A tryptophan on a loop of the target, histone deacetylase, sits at the heart of this site, where both helices of a 67-residue minibinder rest against it. The structures and binding outcomes described here are computed predictions, with no laboratory measurement behind them.

Target sequence: MVMPKTGVFFSPAVKGKDWPVIGDKFRNFPEVMADVLKNPNVALYSPKPVDEKLLFKVHTANVVMDLKSAWYYEGAVYSVGGCVEALERICRGEIVNAIVFNVAAGHHAGPSYAWGGTYVSCAGPMIVDAREKFGVERFAIIDTDSHHGDGDRAMFKGDPNVLHVCFCSRNASENSGTKIDVDVGWSTTDSDYLKLVEREFKPRVLDFKPYAIIHFFGHDTCEGDYGSRGLTPNFYLDLARLVKSIAEECCGGRYIIITGGGARRDVAEYIFPNIIRILAE

Starting binder sequence: MRRRSSEELERDYRELREQVRKAADHAFENGDEDLLEDAEEYVRNIFRFLEGLGEERYEKIMSLLER

Structure prediction before any mutation:
């Protein structure tokens, strides 16, 4: 029996569990990806909700209690559960790469706060779980959402075993070069953005030698979306192809895409089935 | 797919205000000027995207948020 290369982590709980303007984008999933799910290199997983004990390892009680009282609770905890399971399956050698369909969790949740339509961390729980269960220590986070990943920056402040490179609205280098911001501008091109990834992420991650690359993947940078930086829908295919190839060079192809911001449903329905095809190649 | 109702837009703005308040509270407690700038950028992006309110309503909401 052929083992899959690519894990797709999707729960129906992510549908309609985000801000009204943002949460609509997955309404036609998994149906729009039905053809790509026939590929024997692709496996669909229905994640379990994240263990609450794991959340308390990375968040103060106020963050967890606020999450539990929110109407988007299920969407968020199944999303984080998918992130944890995706990395565990990579660590067990069951898959090489993954995409996690995520709502209401992500890069605006630090240890003691959460905001910006984000109610709980993705990267915190999944990295702590992998460190504890599998002894893998080093991770690279690339963030190509339109907005700065302040929560992940706070979560891993002072942690030399997490490389965090955020493509946002400022240039910065902190924590001895392990926390990097790259200003991409508000009116860029697909080509110029990809050149910045090649220049600012690739050499750093090759030198850093992570166990896996975690990609917070927002399409809110697309023209016509709330975080537009002028990018086209095809950019997201080229970006996934580029970072996949970097993961193949530095960490055995271990690569996890976590869906970030983005409101354009037509873009989501185009890019994510094609990104799965790219991952499975 | 229906146009967004006035009530849905009001809910979006209430939620956005709450998200900004959470960021501001944390930032003021910790002197995190970068987080305040991040929150302002986020608010401007979301409000511009919700263009159905017209320029006058947008400016009124921004004024209330800035105080």
């Amino acid at each position: 029996m052929v083992m899959p290369k690519t894990g797709v982590f999707f729960s129906p709980a992510v549908k309609g569990k985000d801000w009204p303007v943002i949460g609509d984008k997955f309404r036609n999933f998994p149906e729009v990806m039905a053809d790509v799910l026939k590929n024997p290199n692709v496996a669909l997983y229905s994640p379990k909700p994240v263990d609450e004990k794991l959340l308390f390892k990375v968040h103060t009680a106020n963050v967890v209690m606020d999450l539990k009282s929110a109407w988007y609770y299920e969407g968020a905890v199944y999303s984080v559960g998918g992130c944890v399971e995706a990395l565990e399956r990579i660590c067990r050698g069951e898959i090489v790469n993954a995409i996690v369909f995520n709502v209401a969790a992500g890069h605006h949740a630090g240890p003691s706060y959460a905001w910006g339509g984000t109610y709980v961390s993705c990267a915190g729980p999944m990295i702590v779980d992998a460190r504890e269960k599998f002894g893998v220590e080093r991770f690279a986070i690339i963030d190509t959402d339109s907005h700065h990943g302040d929560g992940d920056r706070a979560m891993f402040k002072g942690d030399p075993n997490v490389l965090h490179v955020c493509f946002c609205s400022r240039n910065a280098s902190e924590n001895s070069g392990t926390k990097i911001d790259v200003d991409v501008g508000w009116s860029t091109t697909d080509s110029d953005y990809l050149k910045l990834v090649e220049r600012e992420f690739k050499p750093r991650v090759l030198d850093f030698k992570p166990y896996a690359i975690i990609h917070f993947f927002g399409h809110d940078t697309c023209e016509g979306d709330y975080g537009s930086r002028g990018l086209t829908p095809n950019f997201y295919l080229d970006l996934a192809r580029l970072v996949k190839s970097i993961a193949e060079e530095c960490c055995g192809g271990r690569y996890i895409i976590i869906t970030g911001g983005g409101a354009r449903r037509d873009v989501a329905e185009y890019i994510f089935p094609n990104i799965i095809r790219i991952l499975a190649e | 797919m229906r146009r967004r109702s006035s009530e849905e837009l009001e809910r979006d703005y209430r939620e956005l205000r709450e998200q900004v308040r959470k960021a501001a509270d944390h930032a003021f407690e910790n002197g995190d000027e970068d987080l305040l700038e991040d929150a302002e950028e986020y608010v401007r992006n979301i409000f511009r995207f919700l263009e159905g309110l017209g320029e006058e309503r947008y400016e009124k909401i921004m004024s209330l948020l800035e105080r």

What does N45S do on the binder's second helix? The asparagine hydrogen bonds to target H147 and leans against target W186. Predicted binding is reduced, so the starting design remains the current lead. Serine keeps the hydrogen bond but appears too short to reach W186, which may account for the loss.

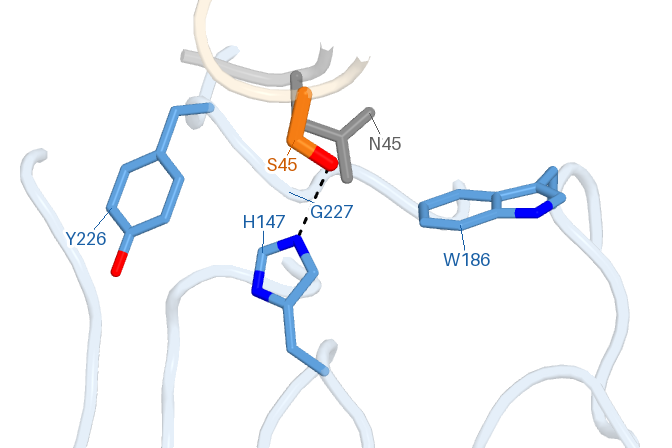
N45S, with the old side chain gray, the new one orange and target H147, W186, Y226 and G227 blue. Throughout, dashed lines are the polar contacts of just the one model drawn; some don't hold up in repeat predictions, and the text doesn't count them.

How do R11M and L35H fare together? On the first helix, R11 only grazes target P20; on the second, L35 nestles among target Y113, W115 and D150. The pair greatly reduces predicted binding and is dropped. Methionine reaches target W71, but histidine retains only W115. A polar ring may suit this aromatic patch less well than leucine, though the trial cannot separate the replacements.

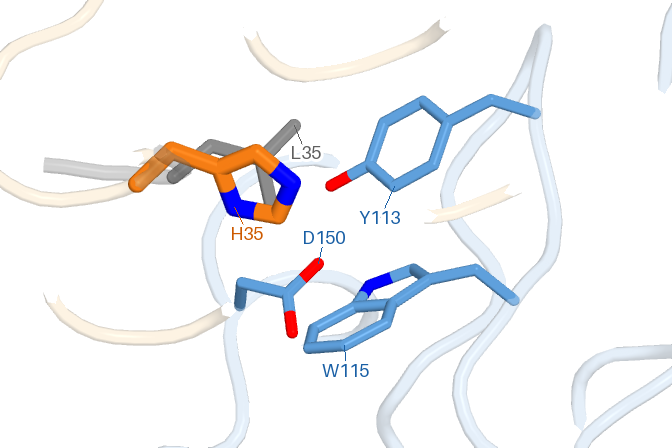
L35H beside target Y113, W115 and D150.

What follows from R11F with I46L? R11 has only its glancing contact with target P20, while I46, on the second helix, touches target Y226. Predicted binding is greatly improved, and both replacements enter the current lead. F11 lies against target P20 and W71, and L46 adds target W19 while keeping Y226. Covering more of these nonpolar rings probably helps, but neither replacement can claim the gain alone.

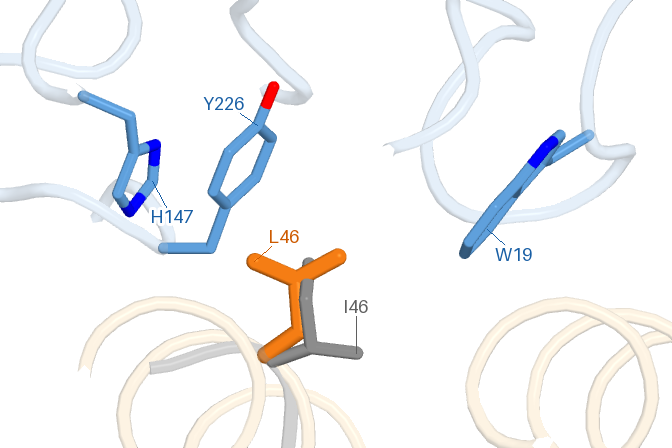
I46L among target W19, H147 and Y226.

What happens with F11N and L53V? F11 rests on target P20 and W71, whereas L53, in a binder loop, has no lasting target contact. Predicted binding is sharply reduced, and the current lead stands. Neither new residue holds on to the target, and binder D12 and E15 lose their tryptophan contacts. Removing the aromatic ring is the likelier cause, although L53V may contribute.

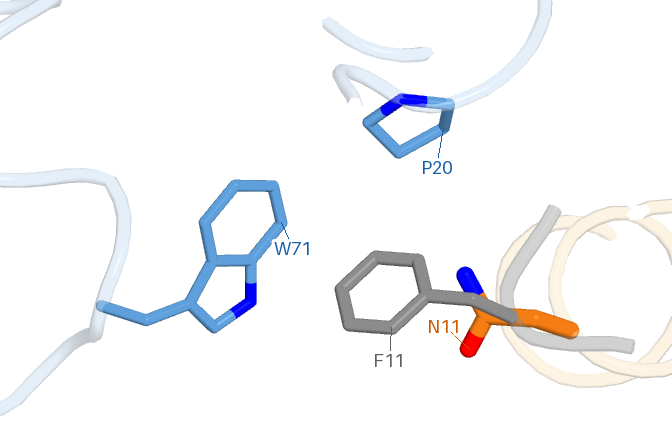
F11N next to target P20 and W71.

How does the design respond to L9F with L46A? L9, on the first helix, touches target V21, and L46 spans target W19 and Y226. This trial greatly reduces predicted binding, so neither replacement is kept. F9 finds no steady partner, and A46 merely brushes V21. Lost nonpolar contact at either position, or both, could be responsible.

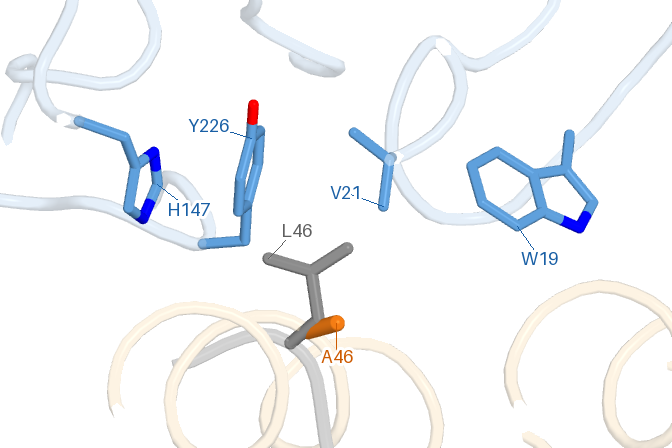
L46A with target W19, V21, H147 and Y226.

What comes of E15Q and L16Y on the first helix? Both old residues touch target W19, and E15 also contacts and hydrogen bonds to target W71. Predicted binding is much reduced, and the pair is set aside. Q15 keeps W19 but loses W71, while Y16 scarcely meets W19. Together they seem to unsettle the fit around these tryptophans.

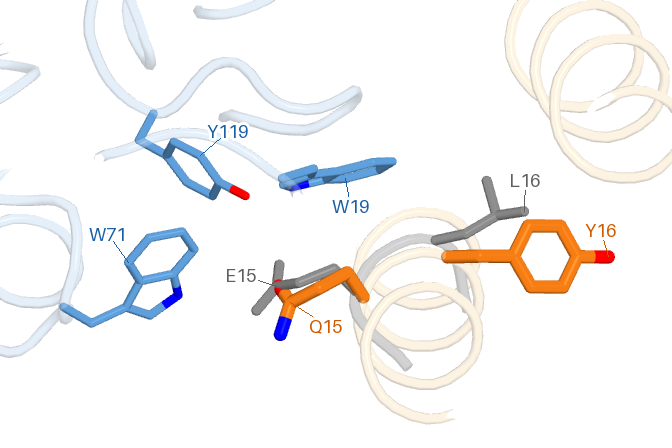
E15Q and L16Y near target W19, W71 and Y119.

What if N45E introduces a negative charge? The asparagine still hydrogen bonds to target H147 and touches target W186. Predicted binding is essentially unchanged, and the current lead keeps N45. Glutamate preserves both interactions, suggesting that they matter more here than whether the side chain is neutral or acidic.

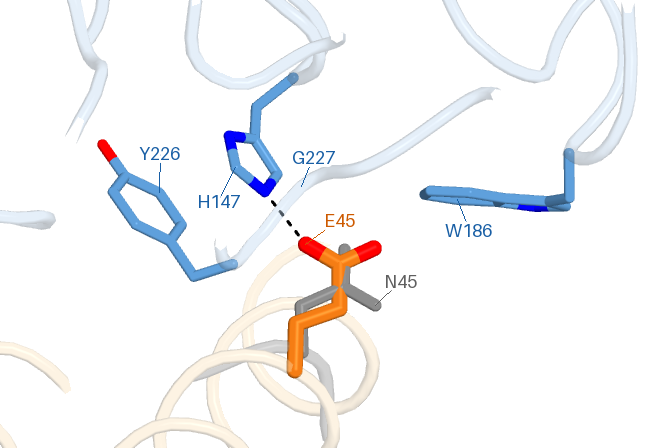
N45E beside target H147, W186, Y226 and G227.

What is the effect of D12F on the first helix? The aspartate contacts target W19, P20 and V21, and hydrogen bonds to the target backbone at V21 and I22. Predicted binding is improved, and F12 joins the current lead. The ring lies against W19 and V21 without those hydrogen bonds, so this greasy loop may prefer a nonpolar partner to a charge that must shed water. Binder K22 also trades its backbone hydrogen bond with target A114 for a salt bridge to target D66, which could contribute.

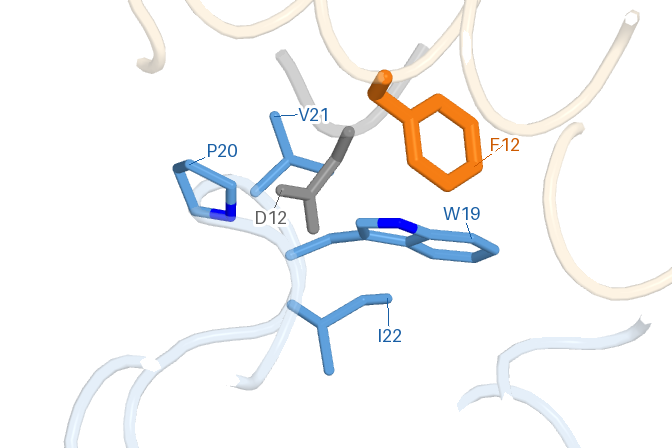
D12F along target W19, P20, V21 and I22.

Where do R4L and F49Y take the design? R4, in a binder loop, touches target V21 and hydrogen bonds to its backbone; F49, on the second helix, meets target D225, Y226 and A263. Predicted binding stays about the same, and neither is adopted. L4 shifts to target P20, while Y49 keeps the ring's partners and adds V21. The arginine's hydrogen bond therefore seems dispensable in this pairing.

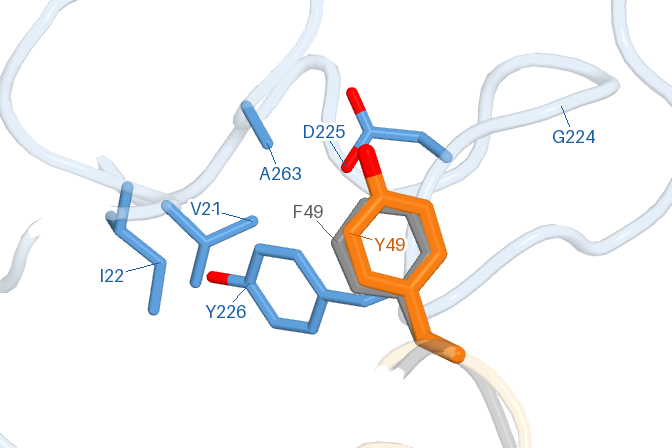
F49Y with target V21, D225, Y226 and A263.

And F49Y by itself? The phenylalanine again starts against target D225, Y226 and A263. With predicted binding effectively unchanged, F49 stays. Tyrosine touches the same residues, so the ring probably does the work and the added hydroxyl is simply tolerated.

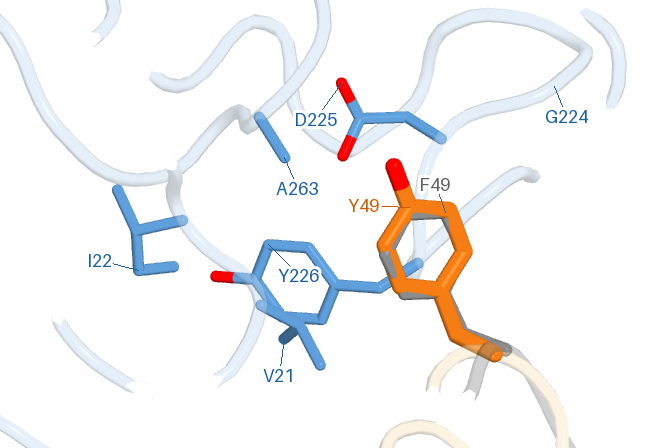
F49Y near target G224, D225, Y226 and A263.

What does removing a hydroxyl through Y42F do? Y42, on the second helix, fits against target W115, G116 and H147 and hydrogen bonds to the G116 backbone. Predicted binding is greatly reduced, so the tyrosine is retained. Phenylalanine keeps the same neighbors but cannot form that bond. The hydroxyl probably anchors the helix by satisfying a backbone polar group within the interface.

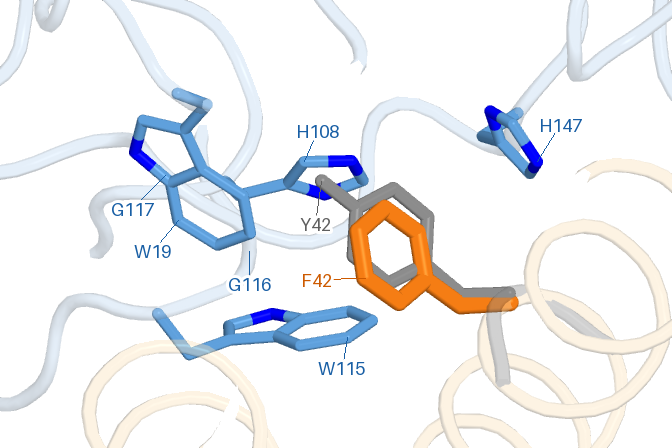
Y42F among target W19, W115, G116 and H147.

How does Q19S combine with K22R on the first helix? Q19 touches target W19, W115 and G116, and hydrogen bonds to target Y119 and the backbone of G116 and G117. K22 pairs with target D66. The trial reduces predicted binding, leaving the current lead in place. Serine retains only the W19 contact and the G116 bond, while arginine exchanges the salt bridge for a bond to the target's A114 backbone. Either loss could matter.

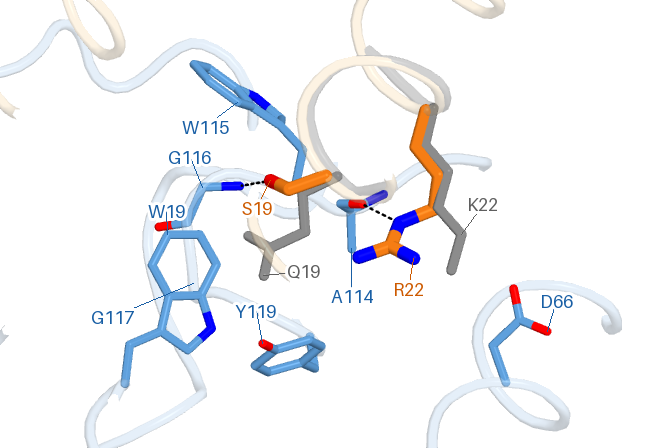
Q19S and K22R with target W19, D66, A114, G116 and Y119.

What happens when N45Y brings in a ring? The asparagine links target H147, by a hydrogen bond, with target W186. Predicted binding is steeply reduced, and N45 remains. Tyrosine touches W186 but loses the bond, and binder F49 slips off target A263. Taken with serine and glutamate, this suggests that the position needs both interactions and may have little room for bulk.

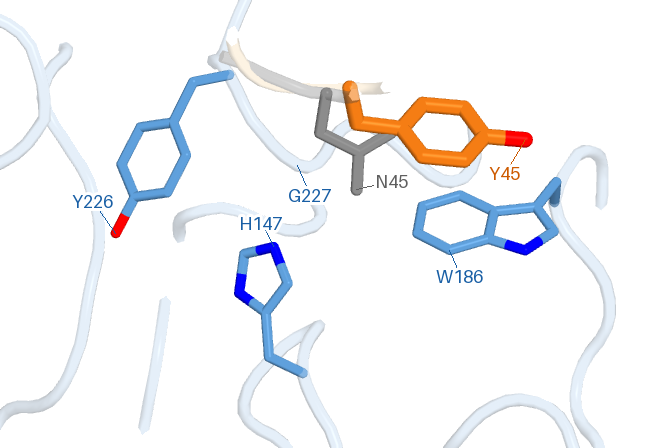
N45Y next to target H147, W186, Y226 and G227.

What does Q19S do alone? The glutamine ties into target G116, G117 and Y119 while touching target W19 and W115. Predicted binding is reduced, and the replacement is discarded. Serine holds only the G116 backbone bond, apparently lacking the reach for the rest. Q19S is thus enough to cause a loss without K22R.

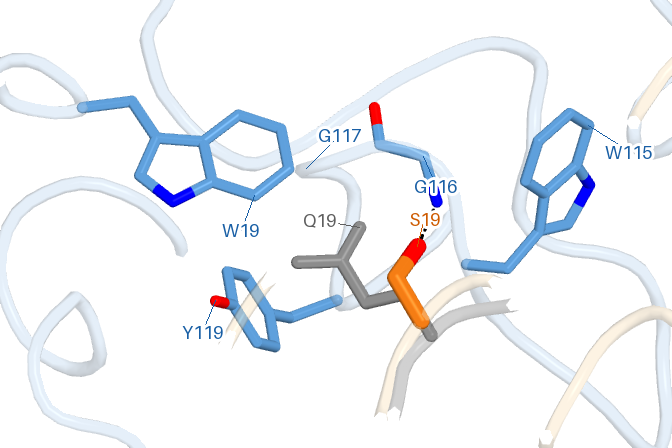
Q19S facing target W19, W115, G116, G117 and Y119.

What about K22R paired with Y42F? K22 forms its salt bridge to target D66, and Y42 bonds to the target's G116 backbone beside W115 and H147. The result is greatly reduced predicted binding, and neither is carried forward. R22 only skims target D66 and A114, and F42 again lacks the hydrogen bond. Since Y42F alone causes a large loss, the arginine's share is uncertain.

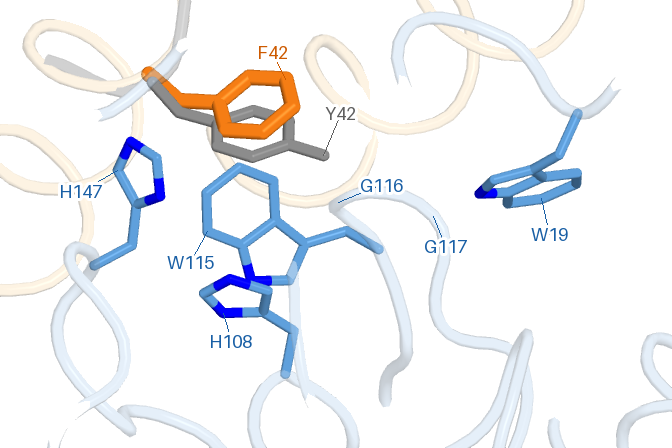
Y42F beside target W115, G116, G117 and H147.

What does E29A change? This first-helix glutamate has no persistent contact with the target. Predicted binding is about unchanged, and the current lead keeps E29. Alanine also stays clear of the target, consistent with a position outside the interface.

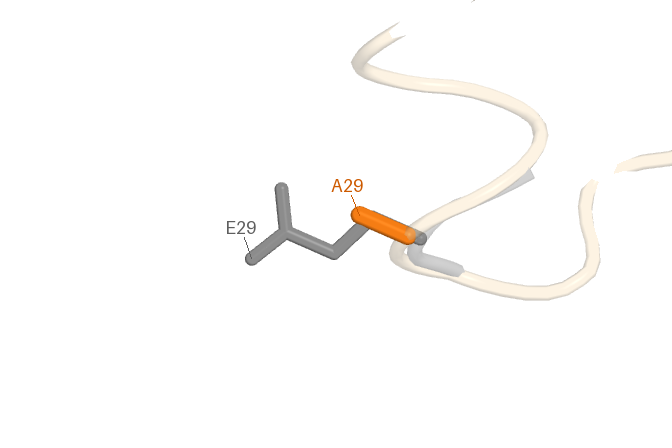
E29A, with no target residue close enough to be drawn.

The best design overall carries R11F, D12F and I46L, and its predicted binding is greatly improved over the start, with a confidently modelled interface.

Final binder sequence: MRRRSSEELEFFYRELREQVRKAADHAFENGDEDLLEDAEEYVRNLFRFLEGLGEERYEKIMSLLER

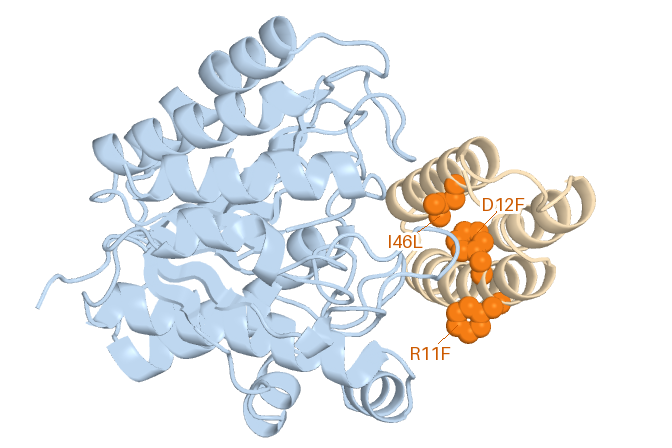
The final complex, with the target pale blue, the binder pale orange and side chains that differ from the start as orange spheres.

What, then, does this target want from a binder? The predictions favor nonpolar cover for target W19, P20, V21 and W71, supplied by phenylalanines at binder positions 11 and 12, along with leucine at 46 against target Y226. Of these, only F12 is tested alone. Binder L35 lines target Y113 and W115, and position 49 accepts phenylalanine or tyrosine.

They also favor well-placed polar groups on the binder: tyrosine at 42 for the target's G116 backbone, glutamine at 19 for target G116, G117 and Y119, and asparagine or glutamate at 45 to reach both target H147 and W186. They disfavor removing the Y42 hydroxyl, shortening 19 or 45 to serine, and putting tyrosine at 45. On the weaker evidence of paired replacements, they also argue against asparagine at 11, histidine at 35, alanine at 46 and combining E15Q with L16Y.